# Side-chain swaps in a nanobody against a PaaI family thioesterase

The starting design was a nanobody (VHH) modelled against a PaaI family thioesterase from Hyphomicrobiales, where it sat across the end of a helix, a strand and the neighbouring loops. Every structure and every effect on binding described here was computed, not measured.

Target sequence: MSADIIPKGFKAFPHQEGYMALNGPYYLKDLGDGNFEYGFPSDDRHTNPNGVLHGGALFSFADSFLGHMIVTATGRHCATVTVTTEFVASAQAGSWIEGTAEIKKLTGRMAFINAEVSCKGELMLAVTGVFRLFGDV

Starting nanobody: EVQLVESGGGLVQPGGSLRLSCAASDYTLSKGFNGWYRQAPGKGREFVAAIFIDGDTDYADSVKGRFTISRDNSKNTVYLQMNSLRAEDTAVYYCAALDFESGGKWYWGQGTQVTVSS

Computed backbone of the complex, before any changes:
């Protein structure tokens, strides 16, 4: 059921360990220009007590794909410093949830990145993230 | 219009060296993030090397110690020195720039073929 809603061209993240394994699987589509589309098929695991998608599940999805984009672009591991979001809409379980992101600035140690999470073209989360970048230790 | 042009690819024997160049026009490379990426047949495009706006660098584990990225701001050119080449380094190599002043727009070269075979 949920796998049937995955759009054409999406592939599972290659490494889904830890917390991502609990909330996933998450999917990506490489657009070939440095950009990606992200998504996951939502289900009852992602709901709050009112039966709509939990803000924390959506937030965790966004944090994960922001990290993916930064690592893929820079080759550096990263850690979340700040992720700020406005929760502007809700959706029901069983929907395909979409994510997009844009790197706004990179320094040698920090990434500044924006994202949106949406469902069927309707904005759900507006996200701003700051990530610390690590070179080899 | 912004253009990135790679050169320096070719056929080389295992253990050999090549130096790739990426010259930019209508864009100043030192104002953004620059990287080299590669795509082998049937594979996705993968990260190779990066040079950050402050001059710091990083590399994929598979090339660390063998490849060196550098930038010559006077020539508006980014280089990839590739030493100790192996068959698994065979790919099309792409230069890219991420322009922060355009809201994070990527610019890509057309690619240059590197073939490592005996």

Residues are numbered sequentially along each chain, not by an antibody scheme.

In the middle of the interface, F33 of the nanobody's CDR1 lay against target A73 and T74 on the helix and L106 on the strand. From CDR2, F52 reached target T74, R76, T107 and G108. Target R76 also formed salt bridges with binder D56 and D58 and a hydrogen bond with the backbone of binder T57. CDR3 placed L98 on target I103, F100 on target K105 and L106, and W106 on target D33, G34 and A73.

The framework took part too. Its Y37 and W108 hydrogen-bonded to the target backbone at A73 and D33 respectively, F47 covered target T74 and G75, and K64 paired with target D136. Each mutant was made from the best design so far, the current lead, and compared with it.

## 1. D54S

The D54S swap in CDR2 was predicted to be very harmful. The aspartate had only grazed target G108, yet with serine the nanobody could no longer be placed reliably on the target. So light a contact does not explain the loss, although the aspartate may have helped shape the CDR2 turn. The starting design remained the current lead.

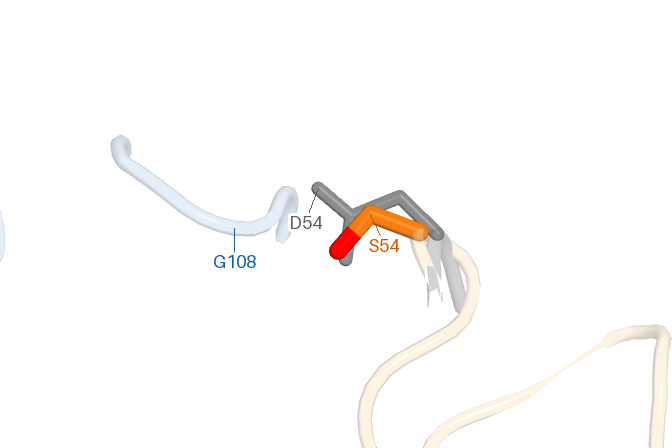
D54S laid onto the earlier design's pose near target G108, with the old side chain in gray, the new one in orange and the target in blue. The close-ups each come from a single predicted structure, whose polar contacts are dashed; the text counts only contacts that most of the models share.

## 2. F33L

F33L was expected to hurt badly and was dropped. The CDR1 phenylalanine had spanned target A73, T74 and L106, and the mutant had no dependable binding mode. Leucine is still hydrophobic, but it is smaller and lacks a flat face, so it may have been unable to bridge helix and strand.

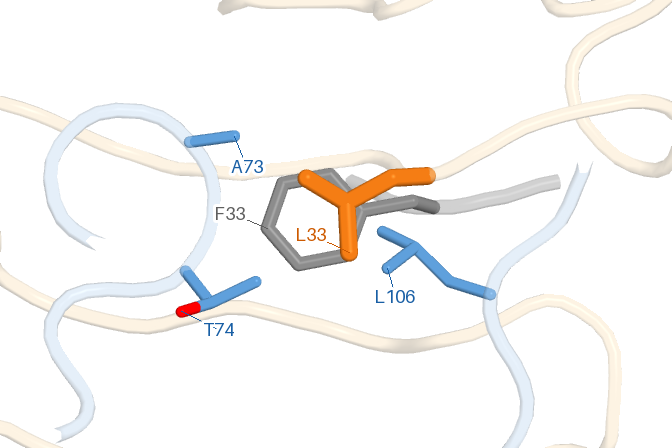
F33L with target A73, T74 and L106.

## 3. F100V

In CDR3, F100V was predicted to be harmful. The ring had rested on target K105 and L106, whereas the valine mutant's position on the target was uncertain. A phenylalanine can cover both a leucine and the aliphatic stem of a lysine, and valine probably lacked the reach. F100 stayed.

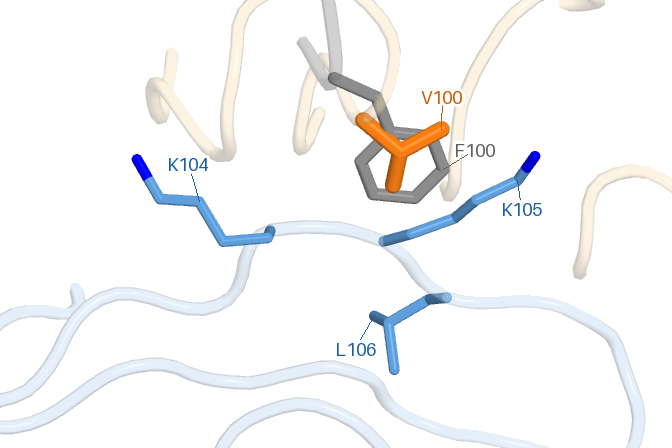
F100V beside target K104, K105 and L106.

## 4. K31N

K31N was expected to help, and this mutant became the current lead. Neither lysine nor asparagine at this CDR1 position made a lasting contact with the target. Elsewhere, binder F52 picked up target L133. The benefit may have been indirect, through a small shift in how the loops sat, but the contacts do not establish a cause.

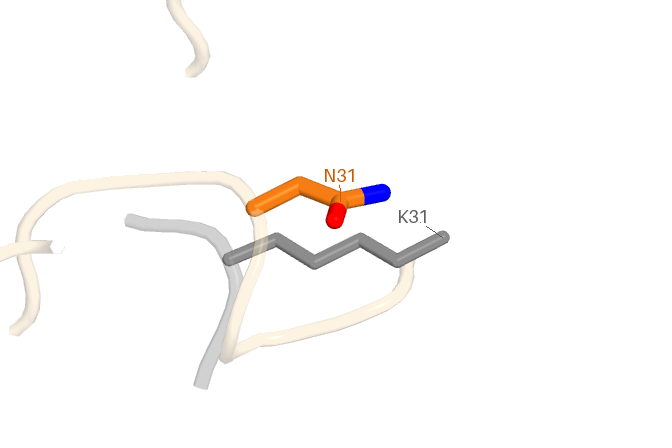
K31N, with no target residue near enough to be drawn.

## 5. F33W

The prediction for F33W was strongly harmful. In the current lead, binder F33 sat against target T74 and L106, and with tryptophan no convincing complex emerged. Since the smaller leucine had also fared badly, the site seemed to need a particular shape, which extra hydrophobic surface could not replace. The swap was discarded.

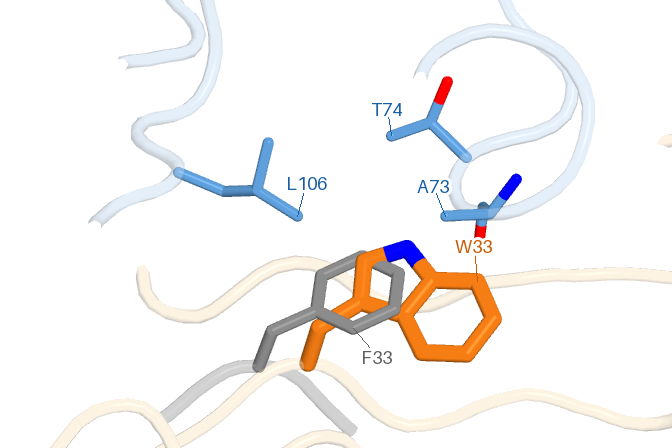
F33W with target A73, T74 and L106.

## 6. G104V

G104V, in CDR3, was expected to hurt a great deal. The glycine had only brushed target E102 and I103, and the mutant could not be docked with any certainty. Valine may have crowded the target strand or resisted a backbone conformation that glycine adopts easily. The glycine was kept.

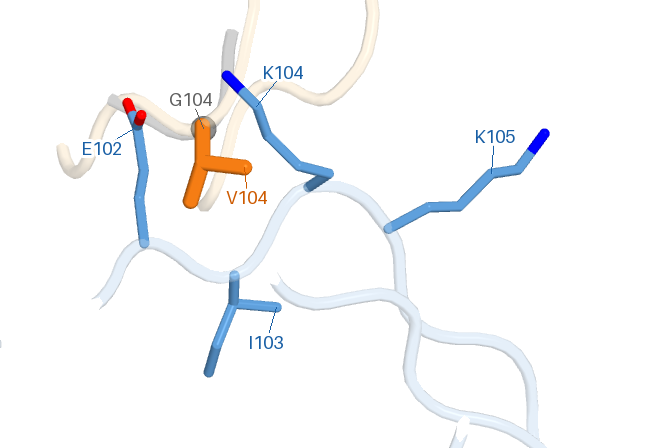
G104V laid onto the earlier design's pose, with target E102, I103, K104 and K105.

## 7. I53L

The I53L mutant was predicted to be harmful and was set aside. This CDR2 isoleucine had leaned on target T107, and leucine left the binding geometry unresolved. The two side chains are the same size and differ in where they branch, which suggests that shape close to the backbone mattered here.

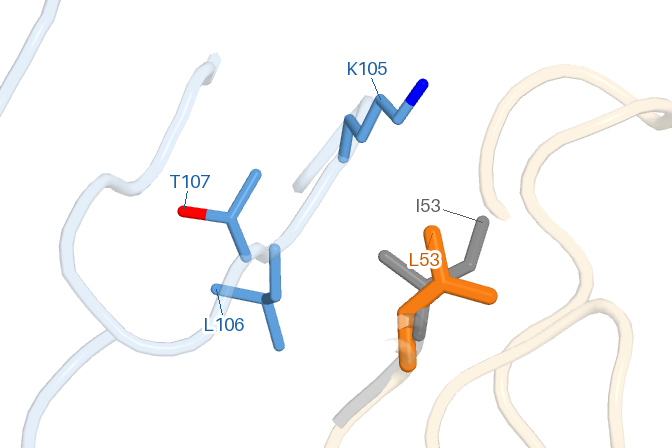
I53L near target K105, L106 and T107.

## 8. W106K

W106K was expected to hurt severely. The CDR3 tryptophan had lain over target G34 and A73, and no trustworthy placement was found with lysine. Glycine and alanine offer a shallow surface that suits a broad ring, and a flexible, charged chain was probably a poor cover for it. The current lead was unchanged.

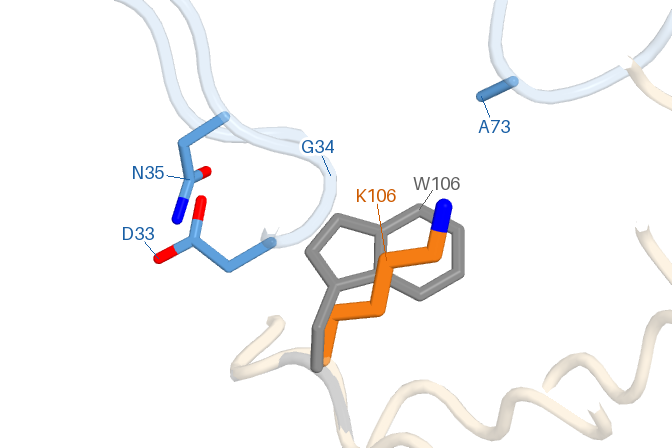
W106K laid onto the earlier design's pose, with target D33, G34, N35 and A73.

## 9. F33Y

Adding a hydroxyl with F33Y was predicted to be highly harmful. Phenylalanine had fitted against target T74 and L106, but the tyrosine mutant had no well-defined position on the target. There may have been neither room nor a hydrogen-bond partner for the hydroxyl in this largely nonpolar spot. Binder F33 was retained.

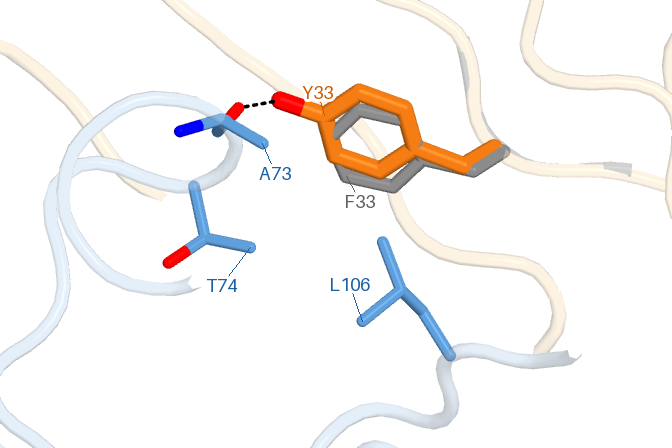
F33Y with target A73, T74 and L106.

## 10. L98V

L98V was expected to hurt considerably and was not carried forward. The CDR3 leucine had made a hydrophobic contact with target I103, and the mutant gave no reliable complex to inspect. Valine is one carbon shorter, so it plausibly fell short of the strand and left a gap.

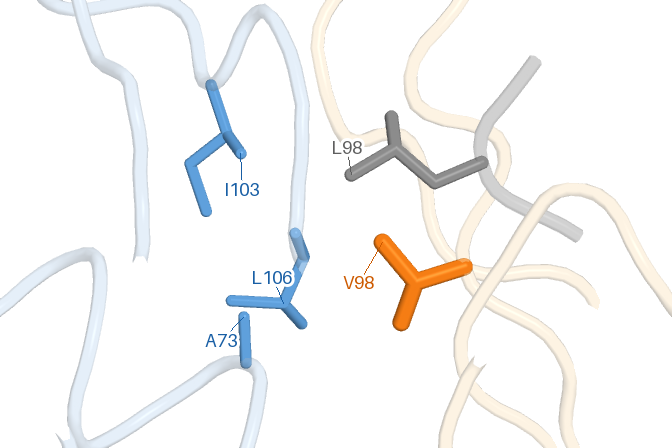
L98V with target A73, I103 and L106.

## 11. W106F

The W106F swap was predicted to be very harmful. With phenylalanine replacing the indole that had covered target G34 and A73, the nanobody's placement became doubtful. Taken with the lysine mutant, this suggested that aromatic character alone was insufficient and that tryptophan's breadth, or perhaps its ring NH, mattered. Binder W106 stayed.

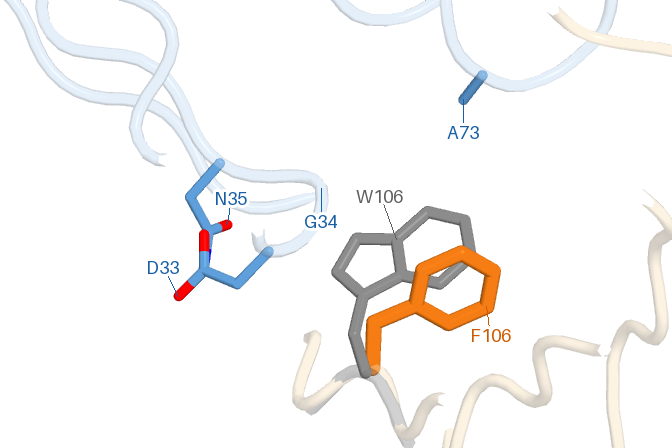
W106F laid onto the earlier design's pose, with target D33, G34, N35 and A73.

## 12. D58N

D58N was expected to help greatly, and it joined K31N in the current lead. The CDR2 aspartate had lain against target R76 and formed a salt bridge with it. Asparagine gave up the bridge but kept the packing, and it hydrogen-bonded to the backbone of target T74 and G75. Binder W108 also gained contact with target G34.

The end of a helix often exposes backbone carbonyls, to which an amide can donate hydrogen bonds and a carboxylate cannot. That is a likely source of the gain. Removing the charge may also have eased repulsion from target D136, which lay close to binder D58 in the starting model.

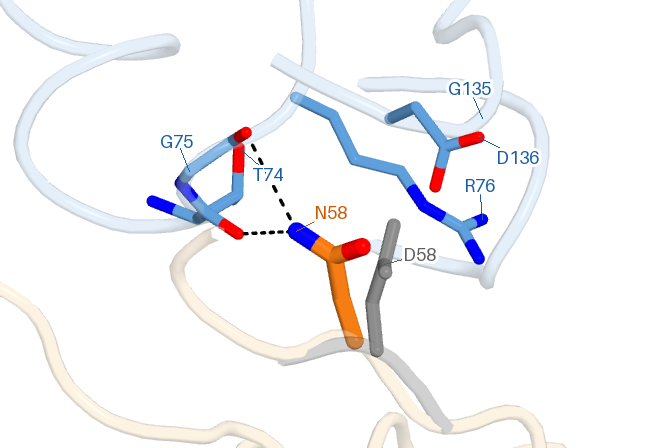
D58N with target T74, G75, R76, G135 and D136.

## 13. F52G

Removing a side chain with F52G was predicted to be severely harmful. The ring had touched target T74, R76, T107, G108 and L133, and glycine held on to none of them. Its neighbours suffered too: binder I53 and D54 came away from target T107, and D54 lost a hydrogen bond to the backbone of target G108. F52, which was kept, apparently seated this whole stretch of CDR2.

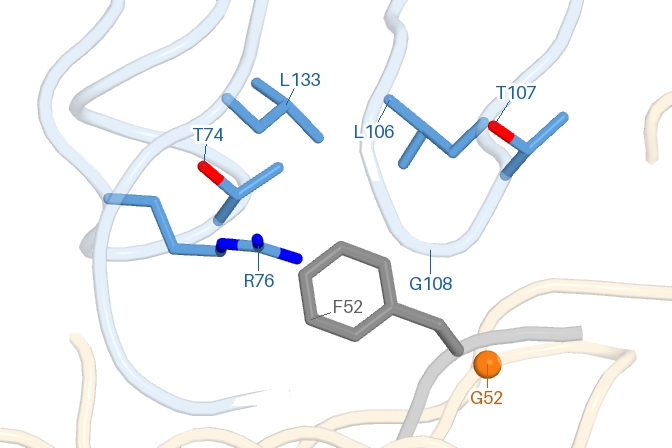
F52G with target T74, R76, L106, T107, G108 and L133.

## 14. I53Y

I53Y was expected to hurt badly, so the current lead stood. Where isoleucine had met target T107, tyrosine lay against target K105, and binder F52 added a contact with target L106. The new contacts evidently did not compensate. As with leucine, the result was consistent with a preference for a compact, beta-branched residue beside target T107.

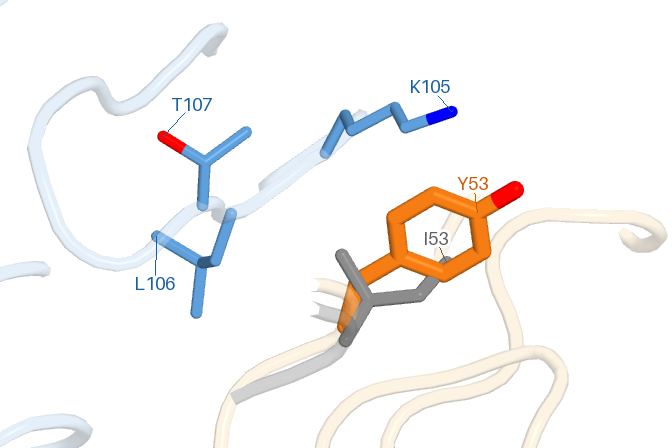
I53Y near target K105, L106 and T107.

## 15. D54A

The D54A mutant was predicted to be harmful and was dropped. In the current lead, the aspartate rested on target T107 and hydrogen-bonded to the backbone of target G108, whereas alanine made no persistent contact. Binder F52 gained target L106, but binder I53 left target T107 and binder K64 lost its salt bridge to target D136. With serine also unfavorable, the carboxylate probably helped hold this turn against the target loop.

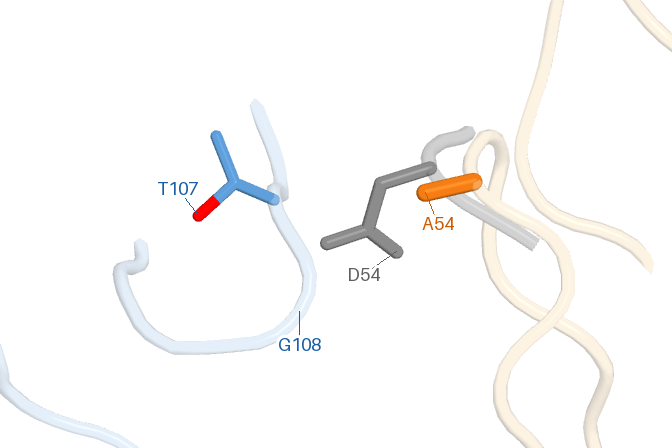
D54A with target T107 and G108.

## 16. T57I

T57I was predicted to be helpful and was carried forward with K31N and D58N. This CDR2 position hydrogen-bonded to target R76 through its backbone both before and after the swap. The contact gained was elsewhere, between binder I53 and target K105. Isoleucine keeps threonine's beta branch and may have steadied the local backbone, though the contacts leave the reason open.

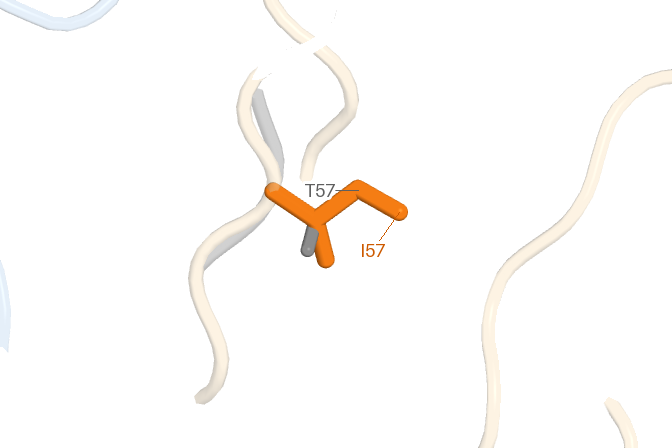
Close-up of T57I, with no target residue drawn.

## 17. N58V

N58V was expected to hurt substantially. Valine still lay against target R76, but it could not make asparagine's hydrogen bonds to the backbone of target T74 and G75. The backbone bond from binder I57 to target R76 disappeared as well. Asparagine had now outdone both a charged and a nonpolar residue, pointing to hydrogen-bond donation as the useful feature, and it stayed.

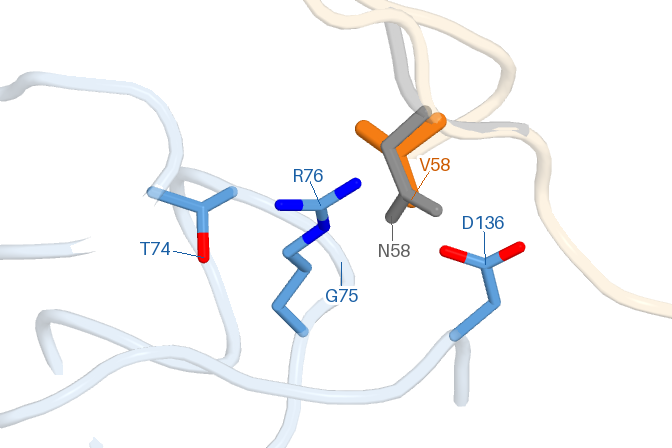
N58V with target T74, G75, R76 and D136.

## 18. F33G

The F33G swap was predicted to be very harmful and was not kept. Glycine lost the ring's contacts with target T74 and L106 and formed no stable ones of its own. Binder L98 gained contact with target L106, while binder F52 lost target L133. The surrounding residues seemed to adjust without making up for the missing ring.

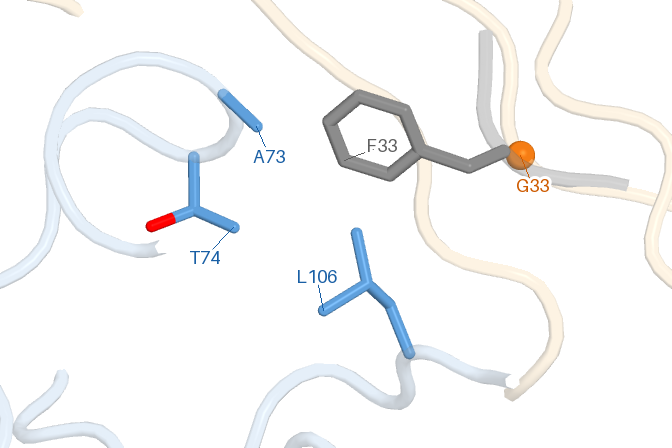
F33G with target A73, T74 and L106.

## The resulting design and what the target wants

The best design overall was K31N/T57I/D58N. Together these swaps were expected to help greatly relative to the start, and the interface was modelled with confidence. It also included hydrogen bonds from framework R45 to the backbone of target G32, and from the backbone of binder G103 to target K104.

Final nanobody: EVQLVESGGGLVQPGGSLRLSCAASDYTLSNGFNGWYRQAPGKGREFVAAIFIDGDINYADSVKGRFTISRDNSKNTVYLQMNSLRAEDTAVYYCAALDFESGGKWYWGQGTQVTVSS

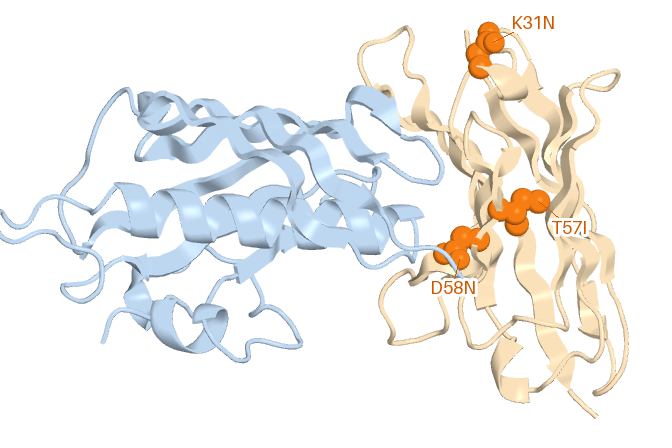
The whole final complex, with the target in pale blue, the binder in pale orange and the side chains that differ from the start as orange spheres.

The predictions favored a closely fitted hydrophobic centre. On the binder, that meant phenylalanine at 33 between target T74 and L106, and another at 52 reaching from the target helix to the T107 and G108 loop. In CDR3 they favored leucine at 98 for target I103, phenylalanine at 100 along the target strand, and tryptophan at 106 over target G34 and A73.

Around that centre, they favored polar groups matched to the target's backbone. The clearest case was asparagine at binder 58, bonding to target T74 and G75 even at the price of a salt bridge. Aspartate was preferred at binder 54, beside target G108, with isoleucine next to it at 53. Asparagine at binder 31 and isoleucine at 57 appeared to help indirectly. The salt bridges from binder D56 and K64 and the contacts of framework Y37, F47 and W108 were present at both start and finish, but no swap tested them.

The predictions argued against shrinking the central hydrophobic side chains, enlarging or hydroxylating the ring at binder 33, putting leucine or tyrosine at 53, placing an acid or a valine at 58, and replacing the CDR3 glycine at 104 with valine. Even conservative swaps were expected to hurt at these packing sites, so the shape of a side chain appeared to matter as much as its chemical class.